How do you grip a surface made largely of loops and rich in proline? That was the problem posed by this site on phosphatidylethanolamine-binding protein. Proline offers a small nonpolar ring and no backbone NH for hydrogen bonding, and here the prolines shared the surface with aromatic rings and charges of both signs.

The target sequence was: MALRITSPDFSDGEVIPKKFTCDAQDVSPKLEWKGPPANTESFALIMDDPDAPGGTWVHWVLYDVPADGRELPEKLPSQEQLASGSRQGRNDFGKIGYGGPCPPPGKPHRYFFKLYALDTKLNLKPGVTKADLERTMKSHIVAQAELVGKYGR

The starting design was this 71-residue minibinder: MSLRYSERELERFLRELARLARRAERRGDRERAREFRFLYRRLSEAIESGMIEMINYFAGYAAELIREARR

The predicted pose of the binder on its target:
């Protein structure tokens, strides 16, 4: 079975609830996945918006998620090192962890939650960027999946 | 990350957003007025708090909308 990521809070291609955006609590949504390859040693996740002015805007960078992990709970703390062993990087807002959708009124933007199954733990310093993560994990990706949410006001 | 726009440019963006919001209101274009007022508020808040990345984020939208409104 191929790697698949879902959320109980919204379906692929559908609207992200306001709870997870700058219009409300701005907390991370619950995410769930299944079907990782047997040689998976960790997961990474990148959330970004390709529809922002001037190019892709990075909302969330997460890595060293445990190999036996199958979910991320709602409202992960904005911490570099999580109790689970997971680590969070710096988003394009300059913050550690999740920063939710925040487009102005107008055309909805697409938000990509990209999950990567890796054959190693990365042990990168906390606070790395999407670019740092991608460079390090490139040769270690054994599967990937994505969930797309939309948000507009 | 460093500021992508000078302080003078940011002041201009705020003045233009306010002007465009009032123009949209006079024309009854409620959606455009809401768009301009939102950006004015969020860009102002970001500037006042000194949050460089948030300034760059909303200023990018402001620059795009102001450019489009000139057509």
């Amino acid at each position: 079975m191929a790697l698949r990521i879902t959320s109980p809070d919204f379906s692929d291609g559908e609207v992200i609830p306001k709870k997870f955006t700058c219009d409300a609590q701005d907390v991370s949504p619950k995410l769930e996945w299944k079907g990782p390859p047997a040689n998976t040693e960790s997961f990474a996740l990148i959330m970004d918006d390709p529809d922002a002015p001037g190019g892709t805007w990075v909302h969330w960078v997460l890595y060293d998620v445990p190999a036996d992990g199958r979910e991320l709970p709602e409202k992960l703390p904005s911490q570099e090192q999580l109790a689970s062993g997971s680590r969070q990087g710096r988003n394009d807002f300059g913050k550690i962890g999740y920063g939710g959708p925040c487009p102005p009124p107008g055309k909805p933007h697409r938000y990509f939650f990209k999950l990567y199954a890796l054959d190693t733990k990365l042990n990168l310093k906390p606070g790395v960027t999407k670019a740092d993560l991608e460079r390090t994990m490139k040769s270690h990706i054994v599967a990937q999946a994505e969930l797309v949410g939309k948000y507009g006001r | 990350m460093s500021l992508r726009y000078s302080e003078r440019e940011l002041e201009r963006f705020l003045r233009e957003l306010a002007r465009l919001a009032r123009r949209a209101e006079r024309r009854g274009d409620r959606e455009r007025a809401r768009e301009f007022r939102f950006l004015y508020r969020r860009l102002s808040e970001a500037i006042e708090s000194g949050m460089i990345e948030m300034i760059n984020y909303f200023a990018g939208y402001a620059a795009e909308l102001i450019r489009e409104a000139r057509r």

Every structure and binding effect that follows was computed, not measured.

At the start, the binder's helix 2 lay against target P104, P105 and R153, while helix 3 ran across target P53, W57, D92 to G94, C102, P104 and H109. Each variant was built on, and compared with, the best design so far, which we'll call the baseline.

## Variant 1: R34H+E35W+E53D

R34H+E35W+E53D scored below the starting design and was set aside. Binder R34 and E35, on helix 2, had rested against target P105, and binder E53, on helix 3, against target D92, F93 and G94. The variant could not be placed reliably, so we had no new contacts to interpret.

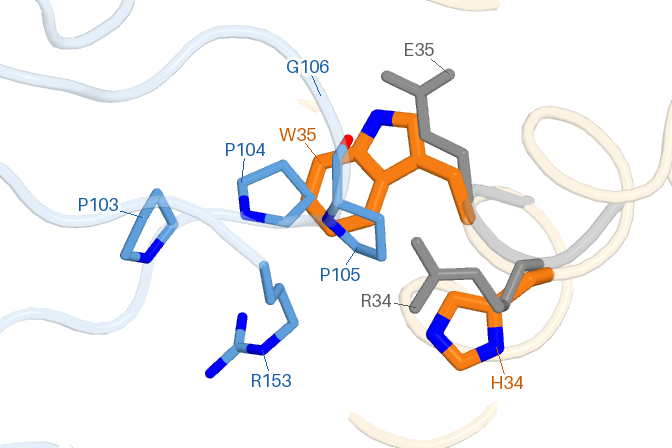
E35W and R34H laid onto the earlier pose near target P104, P105 and R153, with old side chains gray, new ones orange and target residues blue. Here and below, any dashes link polar atoms that lie close in one sampled model; the text goes by what most predictions agree on, which may be fewer bonds.

## Variant 2: E35L+F38W+M54A

With E35L+F38W+M54A, predicted affinity decreased, and the baseline stood. Binder E35 had met target P105, binder F38 had covered target P104, P105 and R153, and binder M54, on helix 3, had touched target F93. No dependable pose emerged, and no single mutation could be blamed.

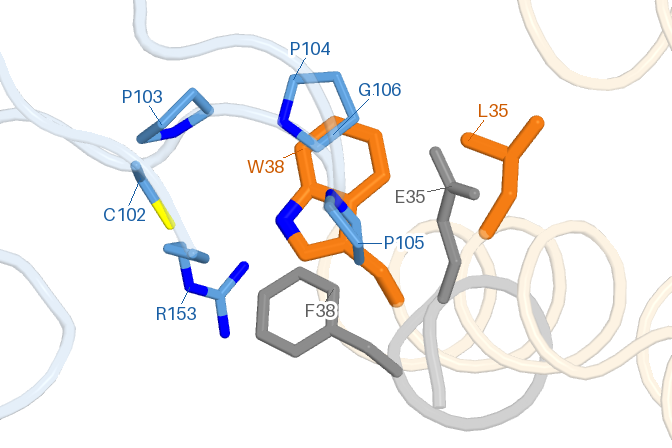
F38W and E35L beside target P104, P105 and R153.

## Variant 3: M1Q

M1Q scored about level with the baseline and was not kept. At the binder's N-terminus, methionine had only grazed target D92, and glutamine found no lasting partner. Apparently there was little to lose.

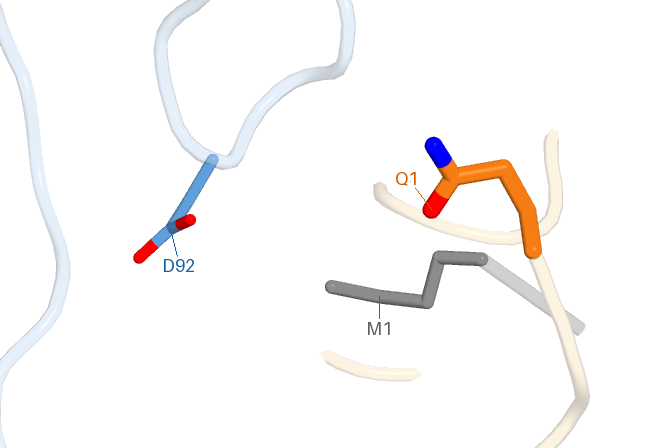
M1Q near target D92.

## Variant 4: F38Y+E53W+M54R

F38Y+E53W+M54R was predicted to destabilize the complex and was dropped. It added a hydroxyl to the ring facing target P104 and P105, and brought a bulky indole and a positive charge to positions facing target F93. Crowding was conceivable, but the variant's placement was too uncertain to tell.

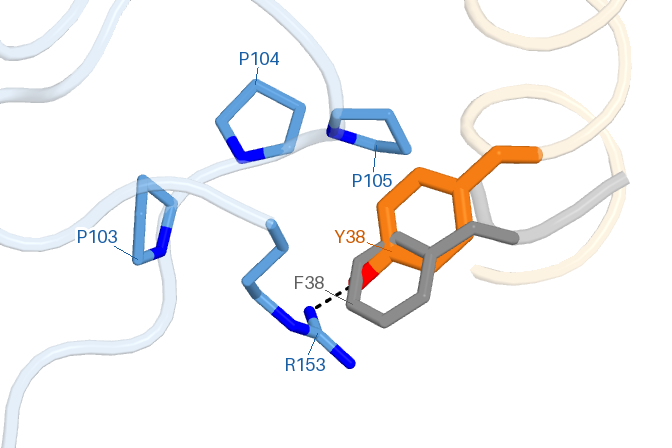
F38Y beside target P104, P105 and R153.

## Variant 5: L39Y+Y61R

L39Y+Y61R scored below the baseline, which was still the starting design. Binder L39, on helix 2, had touched target P104. Binder Y61, on helix 3, had lain against target P53, P104 and H109, hydrogen bonding to the histidine. Arginine may have replaced that ring poorly, though the variant gave no reliable pose and L39Y could also have mattered.

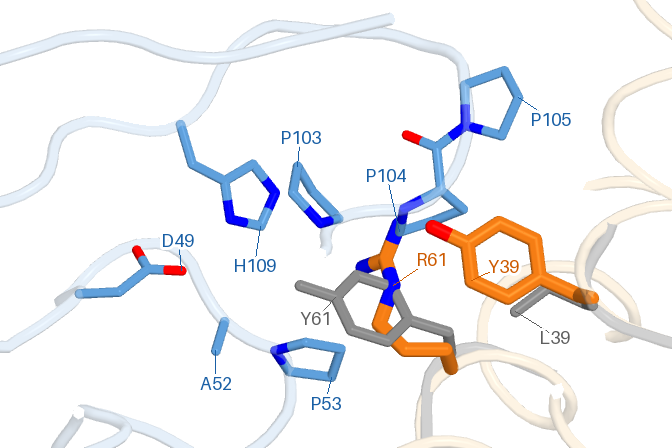
Y61R and L39Y laid onto the earlier pose near target P53, P104 and H109.

## Variant 6: M1Q+M54E

Predicted affinity increased with M1Q+M54E, which became the baseline. Binder position 54 exchanged a nonpolar contact with target F93 for a salt bridge with target K95, while binder Q1 again had no stable partner. Since M1Q alone had made little difference, the new charge pair was the likely source of the gain.

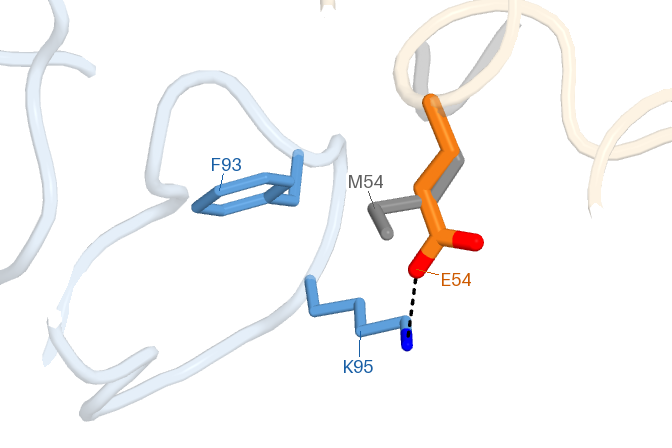
M54E with target F93 and K95.

## Variant 7: R4F+G60E

R4F+G60E was predicted to stabilize the complex, and both mutations were carried forward. In the binder's N-terminal loop, R4 had brushed target W57, and F4 made no consistent contact. On helix 3, glycine had scarcely reached target P53, whereas glutamate lay against it. Glutamate's methylene groups can cover a proline ring, which may explain the gain, although neither mutation was tested alone.

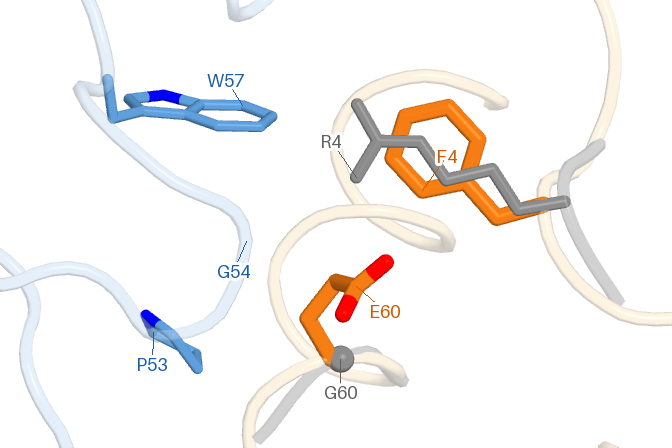
G60E and R4F with target P53, G54 and W57.

## Variant 8: E64K

The single mutation E64K scored far below the baseline and was discarded. Binder E64, on helix 3, had rested on target P53, and with lysine there was no trustworthy pose. A contact with uncharged proline did not explain why reversing the charge cost so much.

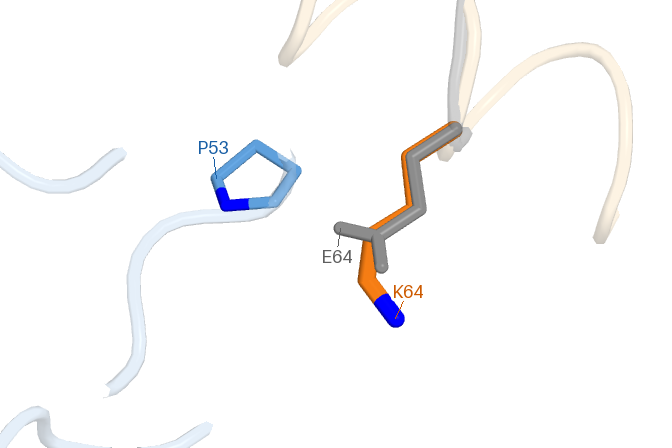
E64K laid onto the earlier pose beside target P53.

## Variant 9: E25R+E35L+F38W

With E25R+E35L+F38W, predicted affinity decreased sharply, so the baseline held. Binder E25, on helix 1, had made no regular target contact, while binder E35 and F38 had both met target P105. The variant could not be positioned with confidence. E35L and F38W had now shared two setbacks, but remained unseparated.

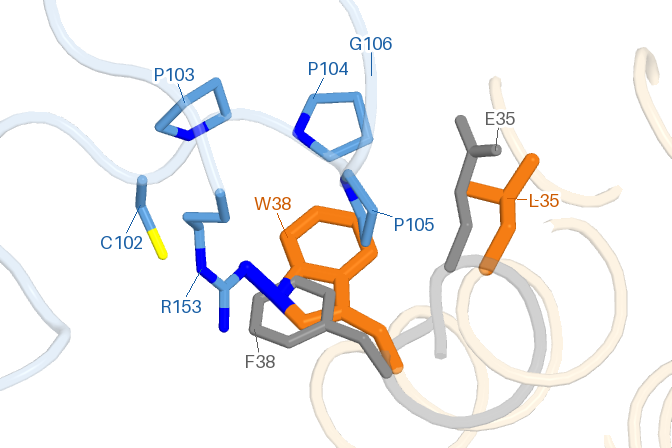
F38W and E35L near target C102 to G106 and R153.

## Variant 10: E53G

E53G scored far above the baseline and replaced it. The glutamate had pressed against target D92, F93 and G94; glycine only skimmed target W57, D92 and F93. Elsewhere, binder Q1 gained a hydrogen bond to the backbone of target D92, and binder R42 came close to the similarly charged target R153.

Why would removing a side chain help? Plausibly it relieved crowding, or repulsion from target D92, and let the binder's N-terminus settle onto that loop.

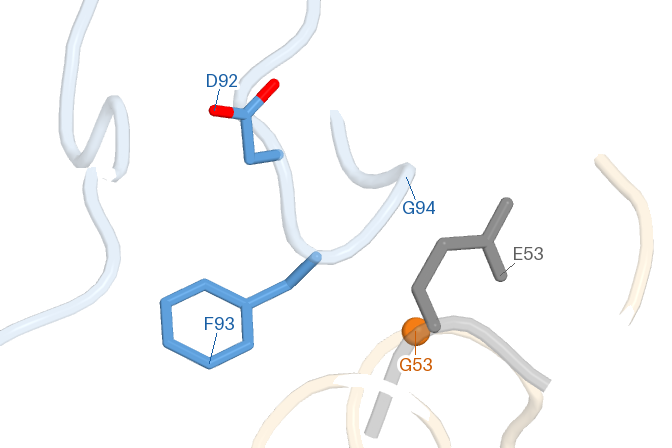
E53G beside target D92, F93 and G94.

## Variant 11: F58H+E64S

F58H+E64S was predicted to destabilize the complex greatly and was rejected. Binder F58, on helix 3, had sat against target C102, which the more polar histidine hardly reached. Serine at binder position 64 still touched target P53. Both changes may have reduced nonpolar coverage, in unknown shares.

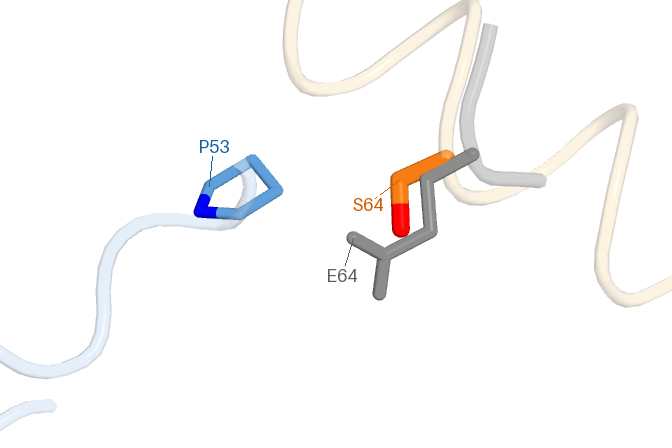
E64S next to target P53.

## Variant 12: E54Y+F58M

Predicted affinity decreased steeply for E54Y+F58M, and neither mutation was kept. Tyrosine removed the charge that had paired with target K95, and methionine replaced the ring against target C102 with a flexible chain. Either loss could have mattered, but there was no credible pose to inspect.

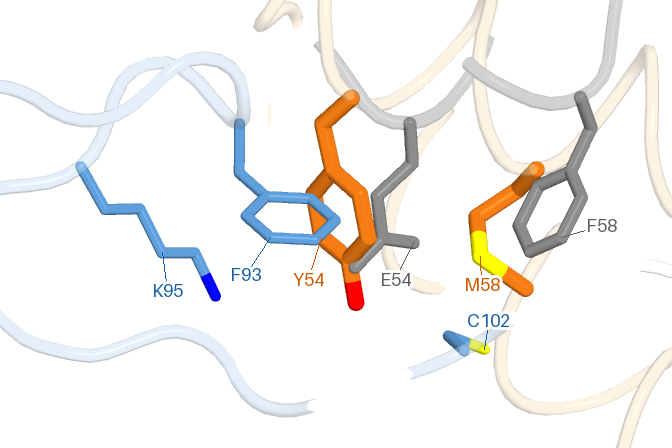
E54Y and F58M with target F93, K95 and C102.

## Variant 13: E31D+E35L+M51D

E31D+E35L+M51D scored above the baseline and took its place. On helix 2, binder position 31 had no persistent contact before or after. Binder E35 had by now only grazed target P105, but leucine lay against both P104 and P105, a natural nonpolar match. In the loop before helix 3, binder D51 turned methionine's glancing contact with target K95 into a salt bridge, while binder E54 lost its own. Binder Q1 added a hydrogen bond to the backbone of target G94.

Credit could not be divided, but notice that E35L had appeared in two losing variants. A mutation cannot be judged by its company.

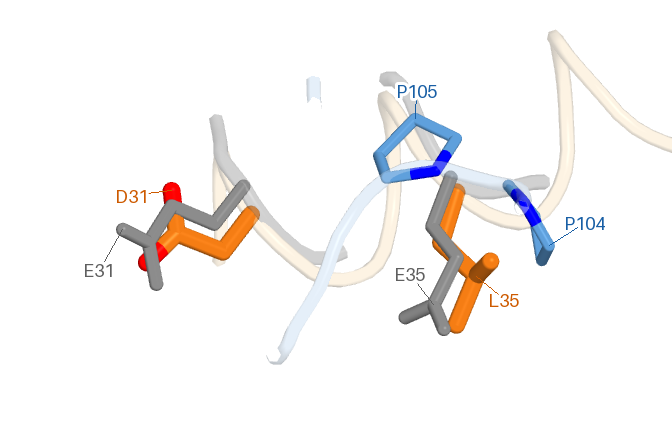
E35L and E31D with target P104 and P105.

## Variant 14: R42V+Y57L+Y61F

R42V+Y57L+Y61F brought a large decrease in predicted affinity and was dropped. Valine removed the positive charge on helix 2 near target R153. Binder Y57, on helix 3, had spanned target W57, F93 and C102, hydrogen bonding to the C102 backbone, which leucine's side chain cannot do. Binder position 61 lost only its hydroxyl. I would suspect Y57L most, but no reliable pose was available to check.

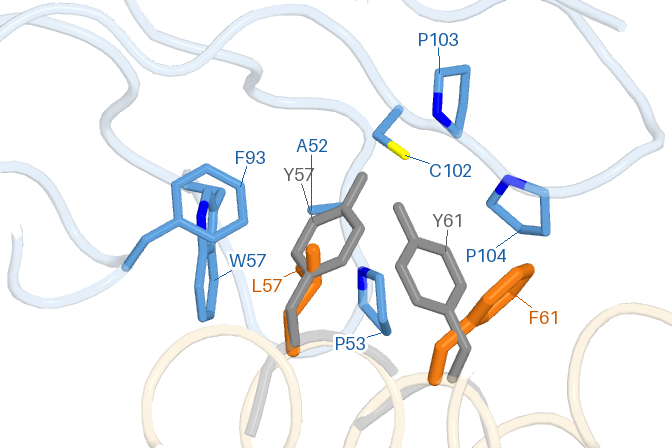
Y61F and Y57L laid onto the earlier pose near target P53, W57, F93, C102 and P104.

## Variant 15: F38L+Y57K

F38L+Y57K scored far below the baseline, which stayed in place. The binder adopted a different pose. Its position 38 left target P104, P105 and R153 for target W57 and F93, and binder K57 formed a salt bridge with target D92. The two rings had probably helped hold the original arrangement, and the new contacts did not compensate.

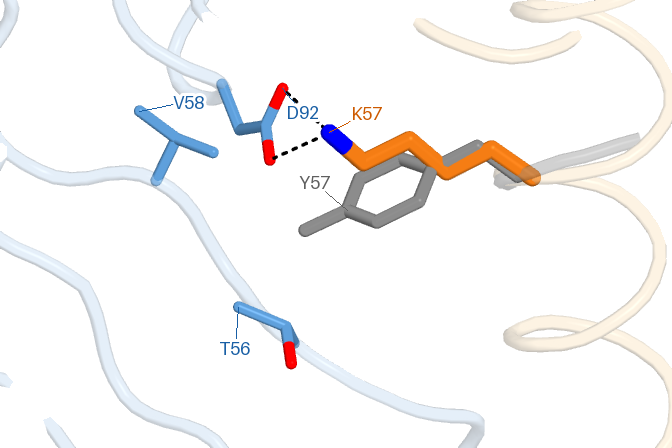
Y57K, with the old binder laid onto the new pose, near target T56, V58 and D92.

## Variant 16: Q1M+F38W+Y61V

Q1M+F38W+Y61V was predicted to destabilize the complex severely and was not adopted. Binder M1 touched target F93 and G94 but lacked the hydrogen bonds to the target backbone. Binder W38 kept phenylalanine's partners, while binder V61 kept target P53 and P104 but lost H109. Binder L35 also let go of target P105, and binder L39 of target P104, perhaps because the larger tryptophan held helix 2 away.

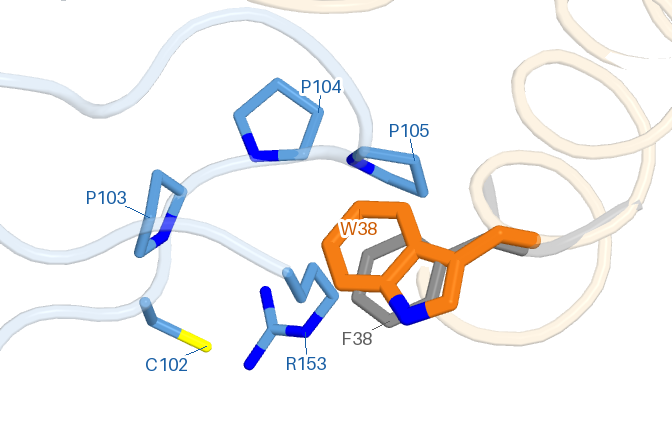
F38W beside target C102 to P105 and R153.

## What the predictions favored

The best design was variant 13, which scored far above the start and had a confidently predicted interface. It carried M1Q+R4F+E31D+E35L+M51D+E53G+M54E+G60E.

Its sequence was: QSLFYSERELERFLRELARLARRAERRGDRDRARLFRFLYRRLSEAIESGDIGEINYFAEYAAELIREARR

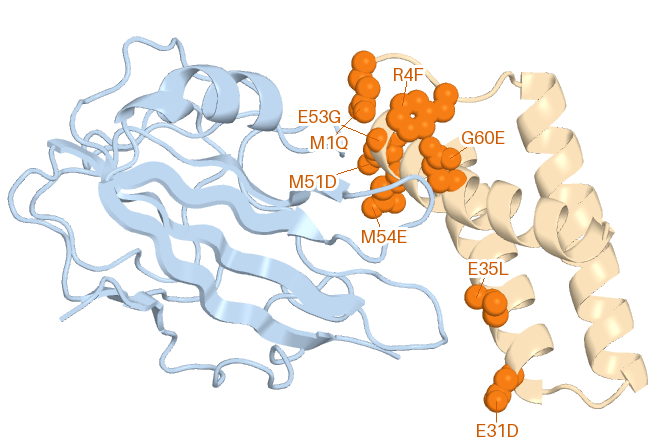
The whole final complex, with the target pale blue, the binder pale orange and side chains that differ from the start as orange spheres.

So what did this target want? The predictions favored covering its prolines: binder L35, F38 and L39, flanked by R34, over target P104 and P105, and binder E60, Y61 and E64 around target P53, with Y61 also reaching target H109. Binder Y57 supplied a ring against target W57 and F93 and a hydrogen bond to the backbone of target C102. Binder F4 also ended up against target W57.

Along target D92 to K95, they favored glycine at binder position 53, an acidic side chain at binder 51 or 54 to pair with the lysine, and binder Q1 hydrogen bonding to the backbone.

The clearest things to avoid, each isolated by a single mutation, were glutamate at binder position 53 and lysine at 64. Every variant that altered binder F38, Y57, F58 or Y61 also lost predicted affinity. None of those changes came alone, but on balance the predictions favored leaving those aromatic residues in place.